# Mutating a minibinder against a Pediococcus Thoeris anti-defense 2-like protein

The starting design was an 83-residue helical minibinder directed at a Thoeris anti-defense 2-like domain-containing protein from Pediococcus. All structures and binding effects were predicted by computer, and none was measured.

Target sequence, possibly a single domain: MNIQEAVKQSLKTGKQFYRKSEGDQLTFEVSKSNRCIDIYRNGEKIYSWWNPRDNDLMANDWKIKE

Starting binder: GPSVSLEELKALMDEAERIVNELEAKGDNASMADKLRALDAVEKVKKAYKALGSKEAAQIVRDFSRRVNPKLQKELGFEVPFN

Computed backbone of the complex, before any changes:
């Protein structure tokens, strides 16, 4: 799915999203406190304020982590 | 007692910078393993810096951060904050 769909599904389900080509060790979530994107590594929040690259914004290989 | 010296911090920074430069050189050919190795190396610097906590360490980490964080943003899509 594209990033818009991934963000919508993430907000609906409470599940994180990731790039299929990158694997699911780095995952992403909309921050409830600032509405930006937080970065997780293996379930632990490591950073906030994700600044996506153009290829992340344009990617179609986004997935929801089950 | 001091668990990390300034010399140990500098050694970790040199290692991390080498690994980040290797990641950048791979560019689109970098694997997830390459990316995580670079992230781990920078996180070791962060942990050592936090353990040391000196004003001298803060200056050299700031310079290190200015050199590596643009490359991490380019290759990973995010920076590692040190504050």
């Amino acid at each position: 799915m594209n990033i818009q769909e991934a963000v919508k599904q993430s907000l609906k389900t409470g599940k994180q999203f990731y790039r299929k080509s990158e694997g699911d060790q780095l995952t992403f979530e909309v921050s409830k406190s600032n509405r930006c994107i937080d970065i997780y590594r293996n379930g632990e929040k490591i950073y906030s304020w994700w600044n996506p690259r153009d290829n992340d914004l344009m990617a179609n290989d986004w997935k929801i982590k089950e | 007692g001091p668990s990390v010296s300034l010399e140990e911090l500098k050694a970790l920074m040199d290692e991390a910078e080498r690994i980040v430069n290797e990641l950048e050189a791979k560019g689109d050919n970098a694997s997830m393993a390459d990316k995580l190795r670079a992230l781990d190396a920078v996180e070791k610097v962060k942990k050592a810096y936090k353990a040391l906590g000196s004003k001298e360490a803060a200056q050299i980490v700031r310079d290190f951060s200015r050199r590596v964080n643009p490359k991490l943003q380019k290759e990973l899509g995010f920076e590692v904050p040190f504050n």

Along binder helix 2, Met32 rested against target Glu22 and Leu26, Leu36 against target Leu26, and Leu39 against target Tyr47. Binder Lys35 formed a salt bridge with target Glu22 but lay near the like charge of target Arg53. Binder Asp40 and Glu43 both paired with target Arg41, and Glu43 also hydrogen-bonded to target Tyr47.

Binder helix 3 and the following loop made backbone-mediated hydrogen bonds with target Trp50, Asn51 and Arg53. From that loop, Phe78 lay against target Leu26, Ile39 and Tyr47, while binder Val80 and Pro81 met the same tyrosine.

Each binder mutant was made from, and compared with, the best design so far, called the incumbent.

1. The interaction made by the p.Met32Gln/p.Leu76Met mutant gained greatly in predicted strength over the start, making it the incumbent. Binder Gln32 stayed against target Glu22 and exchanged target Leu26 for Gly23. Binder Met76 grazed target Arg53, as leucine had, and now also target Leu26. A polar amide may suit the acidic Glu22 neighbourhood, but either mutation could have supplied the gain.

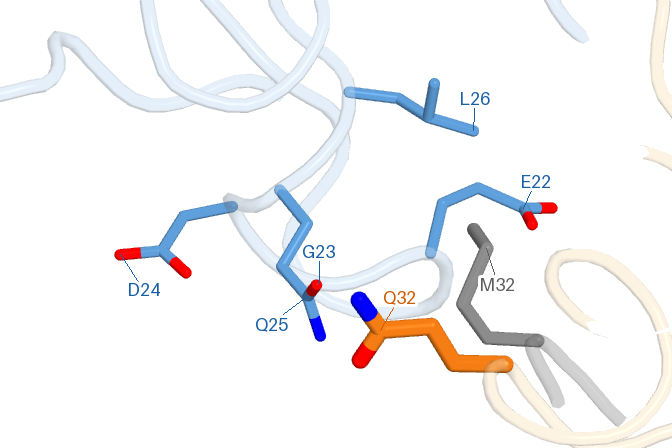
Binder p.Met32Gln near target Glu22, Gly23 and Leu26, with the old side chain gray, the new one orange and target residues blue. Here and below, any dashes link polar atoms that lie close in one sampled model; the text counts only contacts that most of the models share.

2. Per the model, p.Gln32Phe probably lowered affinity sharply, and Gln32 stayed. The ring kept glutamine's contacts with target Glu22 and Gly23 and added target Gln25 and Leu26. Broader contact did not help, perhaps because the ring covered polar groups without offering them hydrogen bonds.

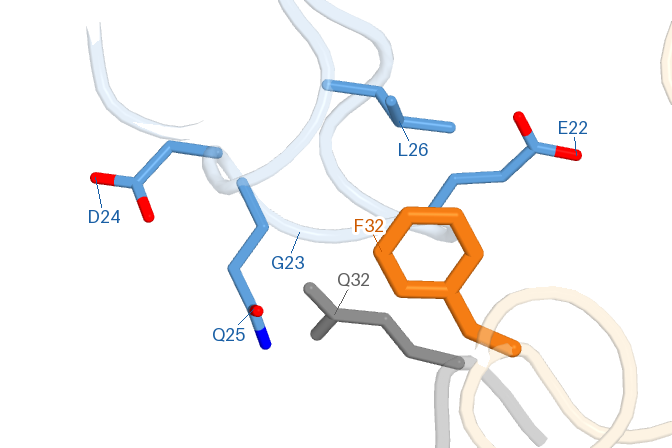
Binder p.Gln32Phe beside the target stretch from Glu22 to Leu26.

3. Upon p.Lys35Leu/p.Glu79Gln, the complex was predicted to form less readily, and neither mutation was kept. Binder Leu35 gave up the salt bridge to target Glu22 and found no lasting partner, while binder loop residue 79 skimmed target Tyr47 before and after. The lost charge pair seemed the likelier cause, although it was not tested alone.

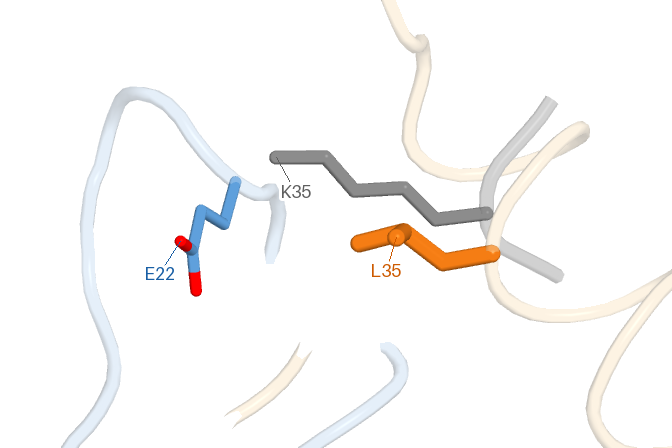
Binder p.Lys35Leu with target Glu22.

4. The p.Glu75Phe mutant was a stronger predicted binder than the incumbent and replaced it. This helix 3 position kept its backbone hydrogen bond to target Arg53, and binder Gln32 lost contact with target Gly23. The ring gained no target contact, so the interface did not explain the improvement.

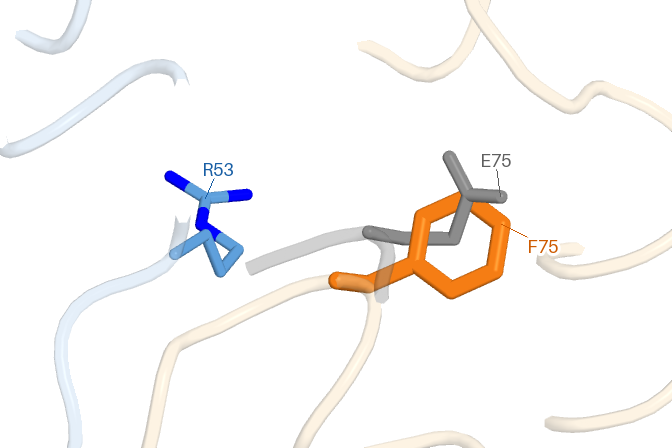
Binder p.Glu75Phe with target Arg53.

5. The pair p.Glu43Leu/p.Lys46Arg improved computed affinity and was carried forward. In binder helix 2, Leu43 traded glutamate's salt bridge to target Arg41 and contacts with target Tyr47 for packing against target Ile46. Binder Arg46 hydrogen-bonded to that isoleucine's backbone, whereas lysine had only brushed target Tyr47. Binder Leu36 and Leu39 gained contact with target Arg41 and Ile46, respectively. Binder Lys35 lost both its bridge to target Glu22 and its proximity to target Arg53, and binder Gln73 lost its hydrogen bond to target Asn51. Better engagement of target Ile46 plausibly outweighed the lost bonds, though neither mutation could be credited alone.

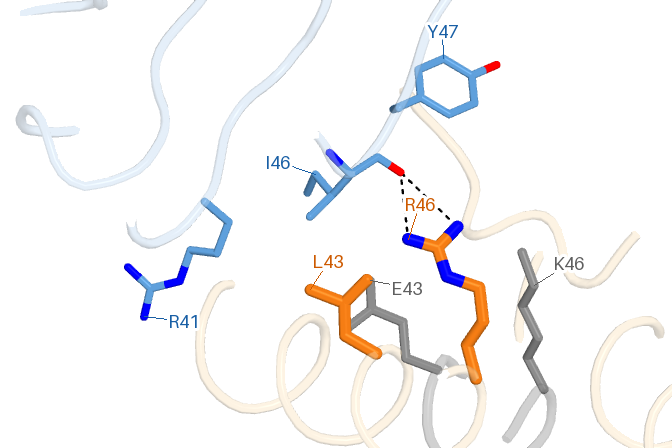
Binder p.Glu43Leu/p.Lys46Arg with target Arg41, Ile46 and Tyr47.

6. The modelled interaction of the p.Met76Ile mutant lost strength against the incumbent, so Met76 remained. Methionine had reached lightly from helix 3 to target Leu26 and Arg53, but isoleucine held no consistent contact. Its shorter, beta-branched side chain may have lacked the reach or suited the helix less well.

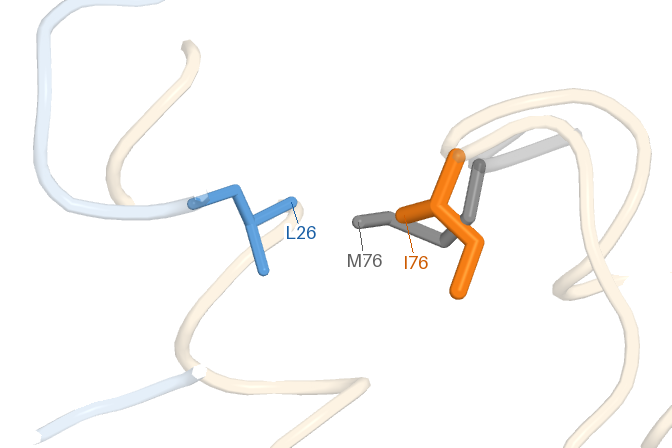
Binder p.Met76Ile with target Leu26.

7. According to the model, p.Pro81Arg probably boosted affinity, and this mutant became the incumbent. Proline in the binder loop had simply leaned on target Tyr47. Arginine preserved that packing and added hydrogen bonds to target Tyr47 and Ser48, including the serine's backbone. A long hydrogen-bond donor appeared to suit this polar edge, although removing proline's backbone constraint may also have helped.

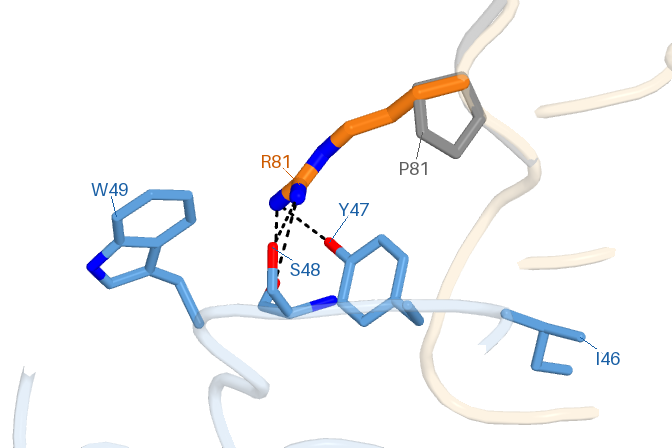
Binder p.Pro81Arg with target Ile46, Tyr47, Ser48 and Trp49.

8. With p.Phe75Arg, the complex was expected to form far less readily, and Phe75 was retained. In this background, either residue made only glancing contact with target Arg53. Binder Lys35 regained its bridge to target Glu22, while binder Leu36 lost target Leu26. Repulsion from target Arg53 was possible, but glutamate had also fared worse than phenylalanine here, so charge alone seemed an incomplete explanation.

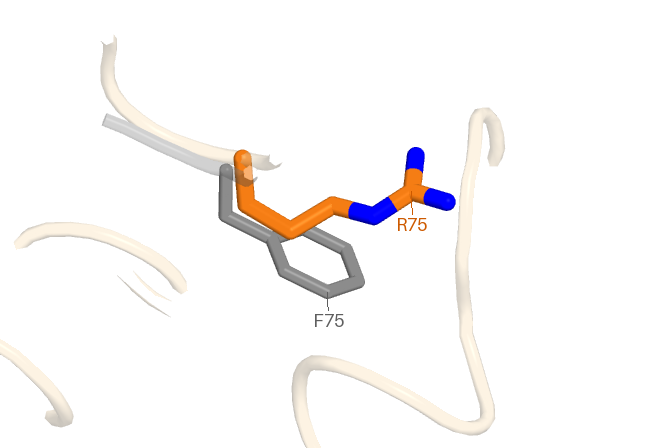
Binder p.Phe75Arg, with no target residue near enough to be drawn.

9. The p.Leu36Tyr mutant was modelled as a weaker binder than the incumbent and was set aside. On helix 2, tyrosine kept leucine's contacts with target Leu26 and Arg41, lost target Gln25, and reached target Glu22, hydrogen-bonding to its backbone. Binder Leu43 also gained contact with target Arg41. These contacts did not explain the decline, though the larger ring may have fitted less comfortably.

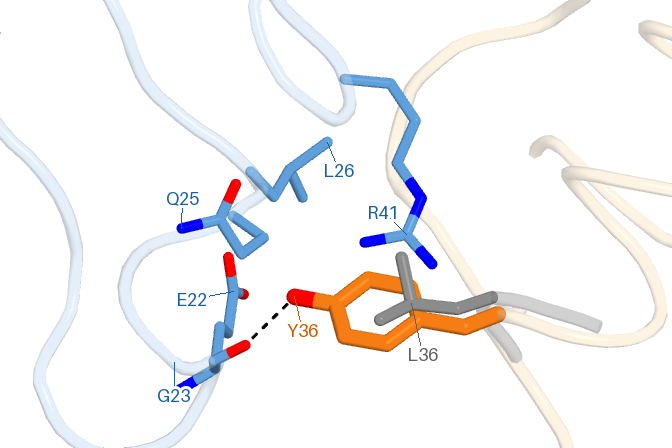
Binder p.Leu36Tyr with target Glu22, Gln25, Leu26 and Arg41.

10. The mutation p.Phe78Gly greatly weakened predicted affinity and was dropped. Phenylalanine had extended from the binder loop onto target Leu26, Ile39, Ile46 and Tyr47, whereas glycine offered only a backbone hydrogen bond to that tyrosine. Binder Arg81 also lost its hold on target Tyr47 and the Ser48 backbone. Renewed contacts from binder Leu39 to target Tyr47 and binder Gln73 to target Asn51 apparently could not make up for uncovering the hydrophobic patch.

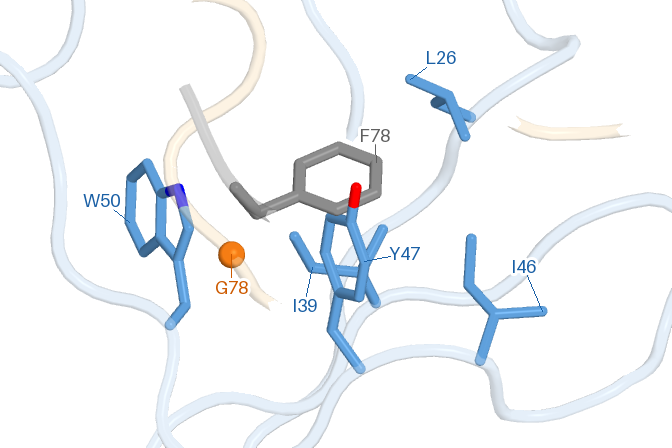
Binder p.Phe78Gly with target Leu26, Ile39, Ile46, Tyr47 and Trp50.

11. The interaction made by the p.Arg46Met/p.Arg81Met mutant lost computed strength, and both arginines stayed. Binder Met46 let go of the target Ile46 backbone. Binder Met81 still lay against target Tyr47 but made no hydrogen bonds to it or to target Ser48. Losing these donors probably outweighed a new salt bridge between binder Lys47 and target Glu44, though each mutation's share was unknown.

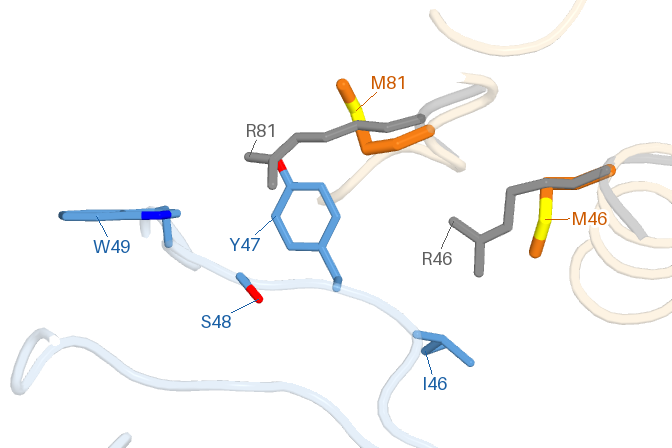
Binder p.Arg46Met/p.Arg81Met with target Ile46, Tyr47, Ser48 and Trp49.

12. Per the model, p.Phe78Trp probably lowered affinity by a wide margin, leaving the incumbent in place. Tryptophan met target Leu26, Ile39, Ile46 and Tyr47, just as phenylalanine had. Those unchanged partners gave no explanation, but the patch may demand a particular ring size and shape.

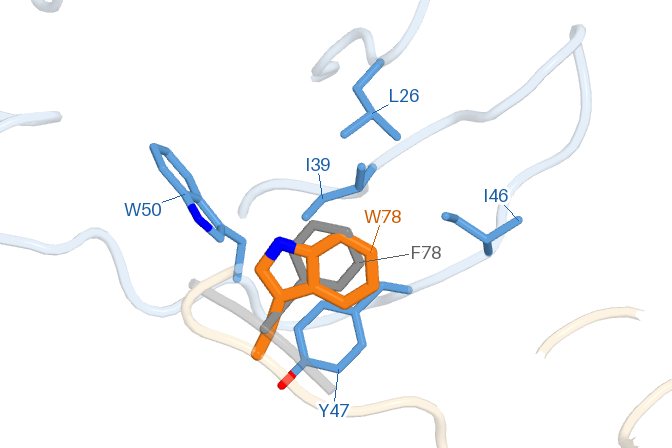
Binder p.Phe78Trp with target Leu26, Ile39, Ile46, Tyr47 and Trp50.

13. Upon p.Lys74Gln, the complex was predicted to form about as readily, and the incumbent stood. The backbone hydrogen bond from binder Lys74, in helix 3, to target Arg53 faded to a marginal contact. Neither that bond nor lysine's charge therefore seemed essential.

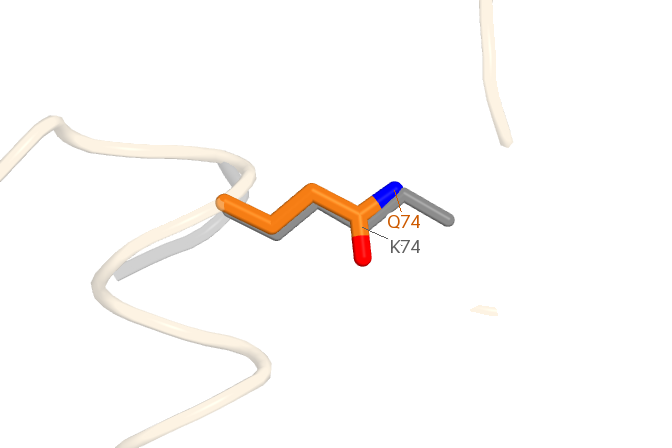
Binder p.Lys74Gln, with no target residue within drawing distance.

14. The p.Asp40Lys mutant was a far weaker predicted binder than the incumbent and was discarded. Binder Asp40 had formed a salt bridge from helix 2 to target Arg41. The mutant could not be placed reliably on the target, so its contacts were unknown, but turning attraction into repulsion was a plausible cause.

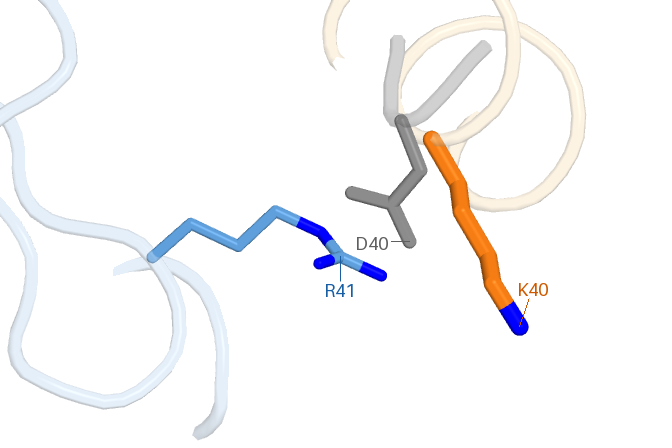
Binder p.Asp40Lys with target Arg41.

15. The pair p.Lys74Asp/p.Arg81Thr left computed affinity about as it was and was not adopted. Binder Asp74 kept the backbone hydrogen bond to target Arg53, and binder Gln73 gained one to the same residue. Binder Thr81 lost arginine's hydrogen bonds and only grazed target Tyr47. Either changes near target Arg53 compensated, or arginine's bonds mattered less than they appeared to.

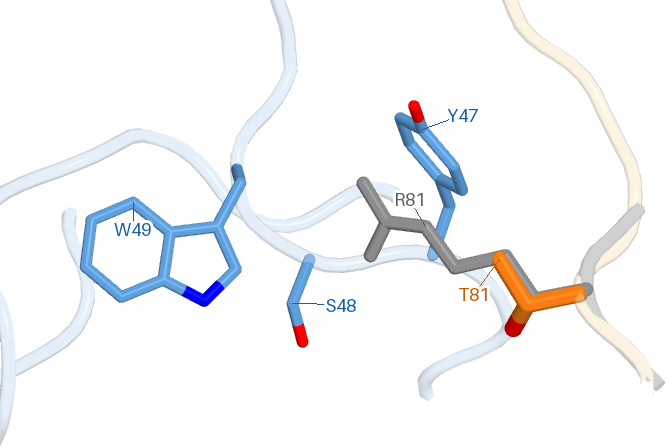
Binder p.Arg81Thr with target Tyr47, Ser48 and Trp49.

16. The interaction made by the p.Leu39Phe/p.Asp40Pro mutant fell steeply in predicted strength, and the incumbent remained. Binder Leu39 had rested on target Ile46 and binder Asp40 had paired with target Arg41, but no dependable arrangement emerged for the mutant. Proline removed the charge and may have distorted helix 2, while phenylalanine may have crowded the interface. Their effects could not be separated.

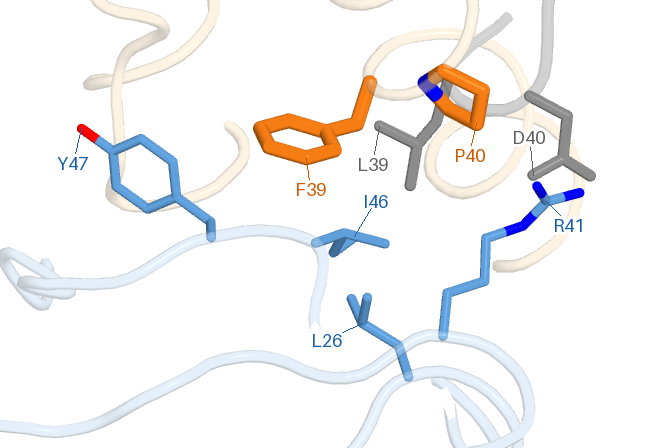
Binder p.Leu39Phe/p.Asp40Pro with target Leu26, Arg41, Ile46 and Tyr47.

17. In the model, p.Met76Ala/p.Phe78Tyr probably cut affinity severely, and neither mutation was kept. Binder Ala76 exchanged methionine's light contacts for a backbone hydrogen bond to target Arg53. Binder Tyr78 retained only target Leu26 from the hydrophobic patch, and binder Leu36 lost target Gln25, Leu26 and Arg41. Gains elsewhere included a salt bridge from binder Arg46 to target Glu44. The added hydroxyl may have been unwelcome in a nonpolar site, although alanine could also have contributed.

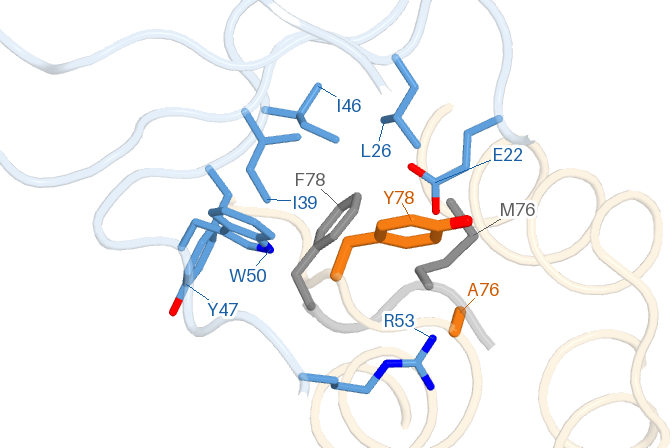
Binder p.Met76Ala/p.Phe78Tyr with target residues including Leu26, Ile39, Ile46, Tyr47 and Arg53.

18. After p.Glu79Leu, the complex was expected to form about as readily, so Glu79 stayed. Leucine in the binder loop settled against target Tyr47, which glutamate had only skimmed. That extra nonpolar contact seemed to add little.

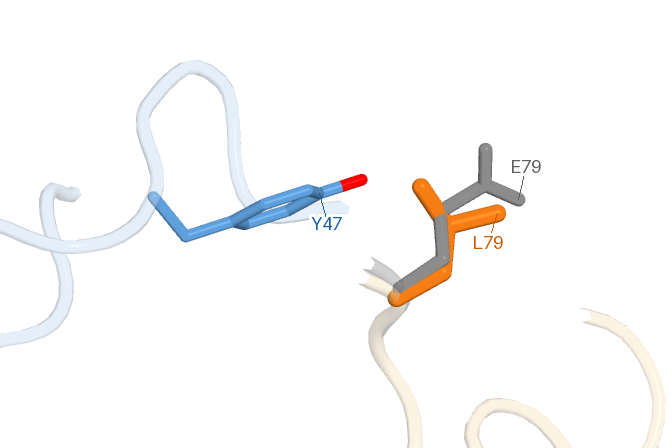
Binder p.Glu79Leu with target Tyr47.

The best design overall was mutant 7, carrying p.Met32Gln/p.Glu43Leu/p.Lys46Arg/p.Glu75Phe/p.Leu76Met/p.Pro81Arg. It was predicted to bind far better than the start, and its interface was modelled with confidence.

Final binder: GPSVSLEELKALMDEAERIVNELEAKGDNASQADKLRALDAVLKVRKAYKALGSKEAAQIVRDFSRRVNPKLQKFMGFEVRFN

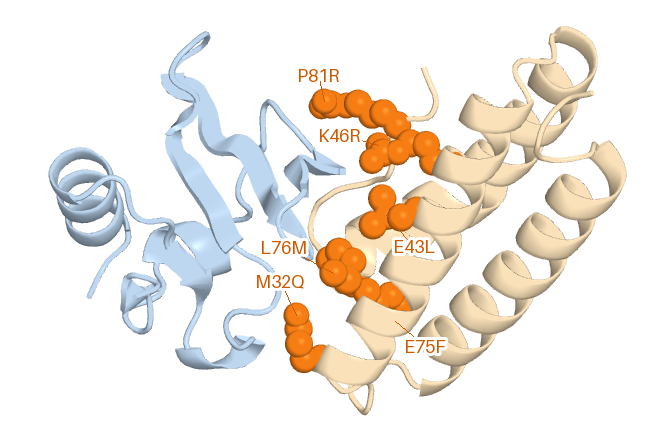
The final complex, with the target pale blue, the binder pale orange and side chains that differ from the start as orange spheres.

The predictions favored a binder that covered target Leu26, Ile39, Ile46 and Tyr47 with phenylalanine at position 78 and met target Arg41 with an acidic residue at 40. Binder leucines extended the packing, with Leu36 against target Gln25, Leu26 and Arg41, and binder Leu39 and Leu43 against target Ile46. Around these, the favored binder placed polar Gln32 beside target Glu22 and used Arg46 and Arg81 to hydrogen-bond along target Ile46 to Ser48, although Arg81 was replaceable in one double mutant. Binder Phe75 and Met76 were preferred despite little direct contact, while positions 74 and 79 tolerated the changes tried.

The predictions argued against glycine or tryptophan at binder position 78, a positive charge at 40 or 75, aromatic bulk at 32 or 36, and isoleucine at 76. Binder Tyr78, Pro40, Leu35 and methionines at 46 and 81 were also suspect, though tested only in pairs. Side chains of suitable shape and charge appeared to matter more to predicted affinity than simply adding contacts.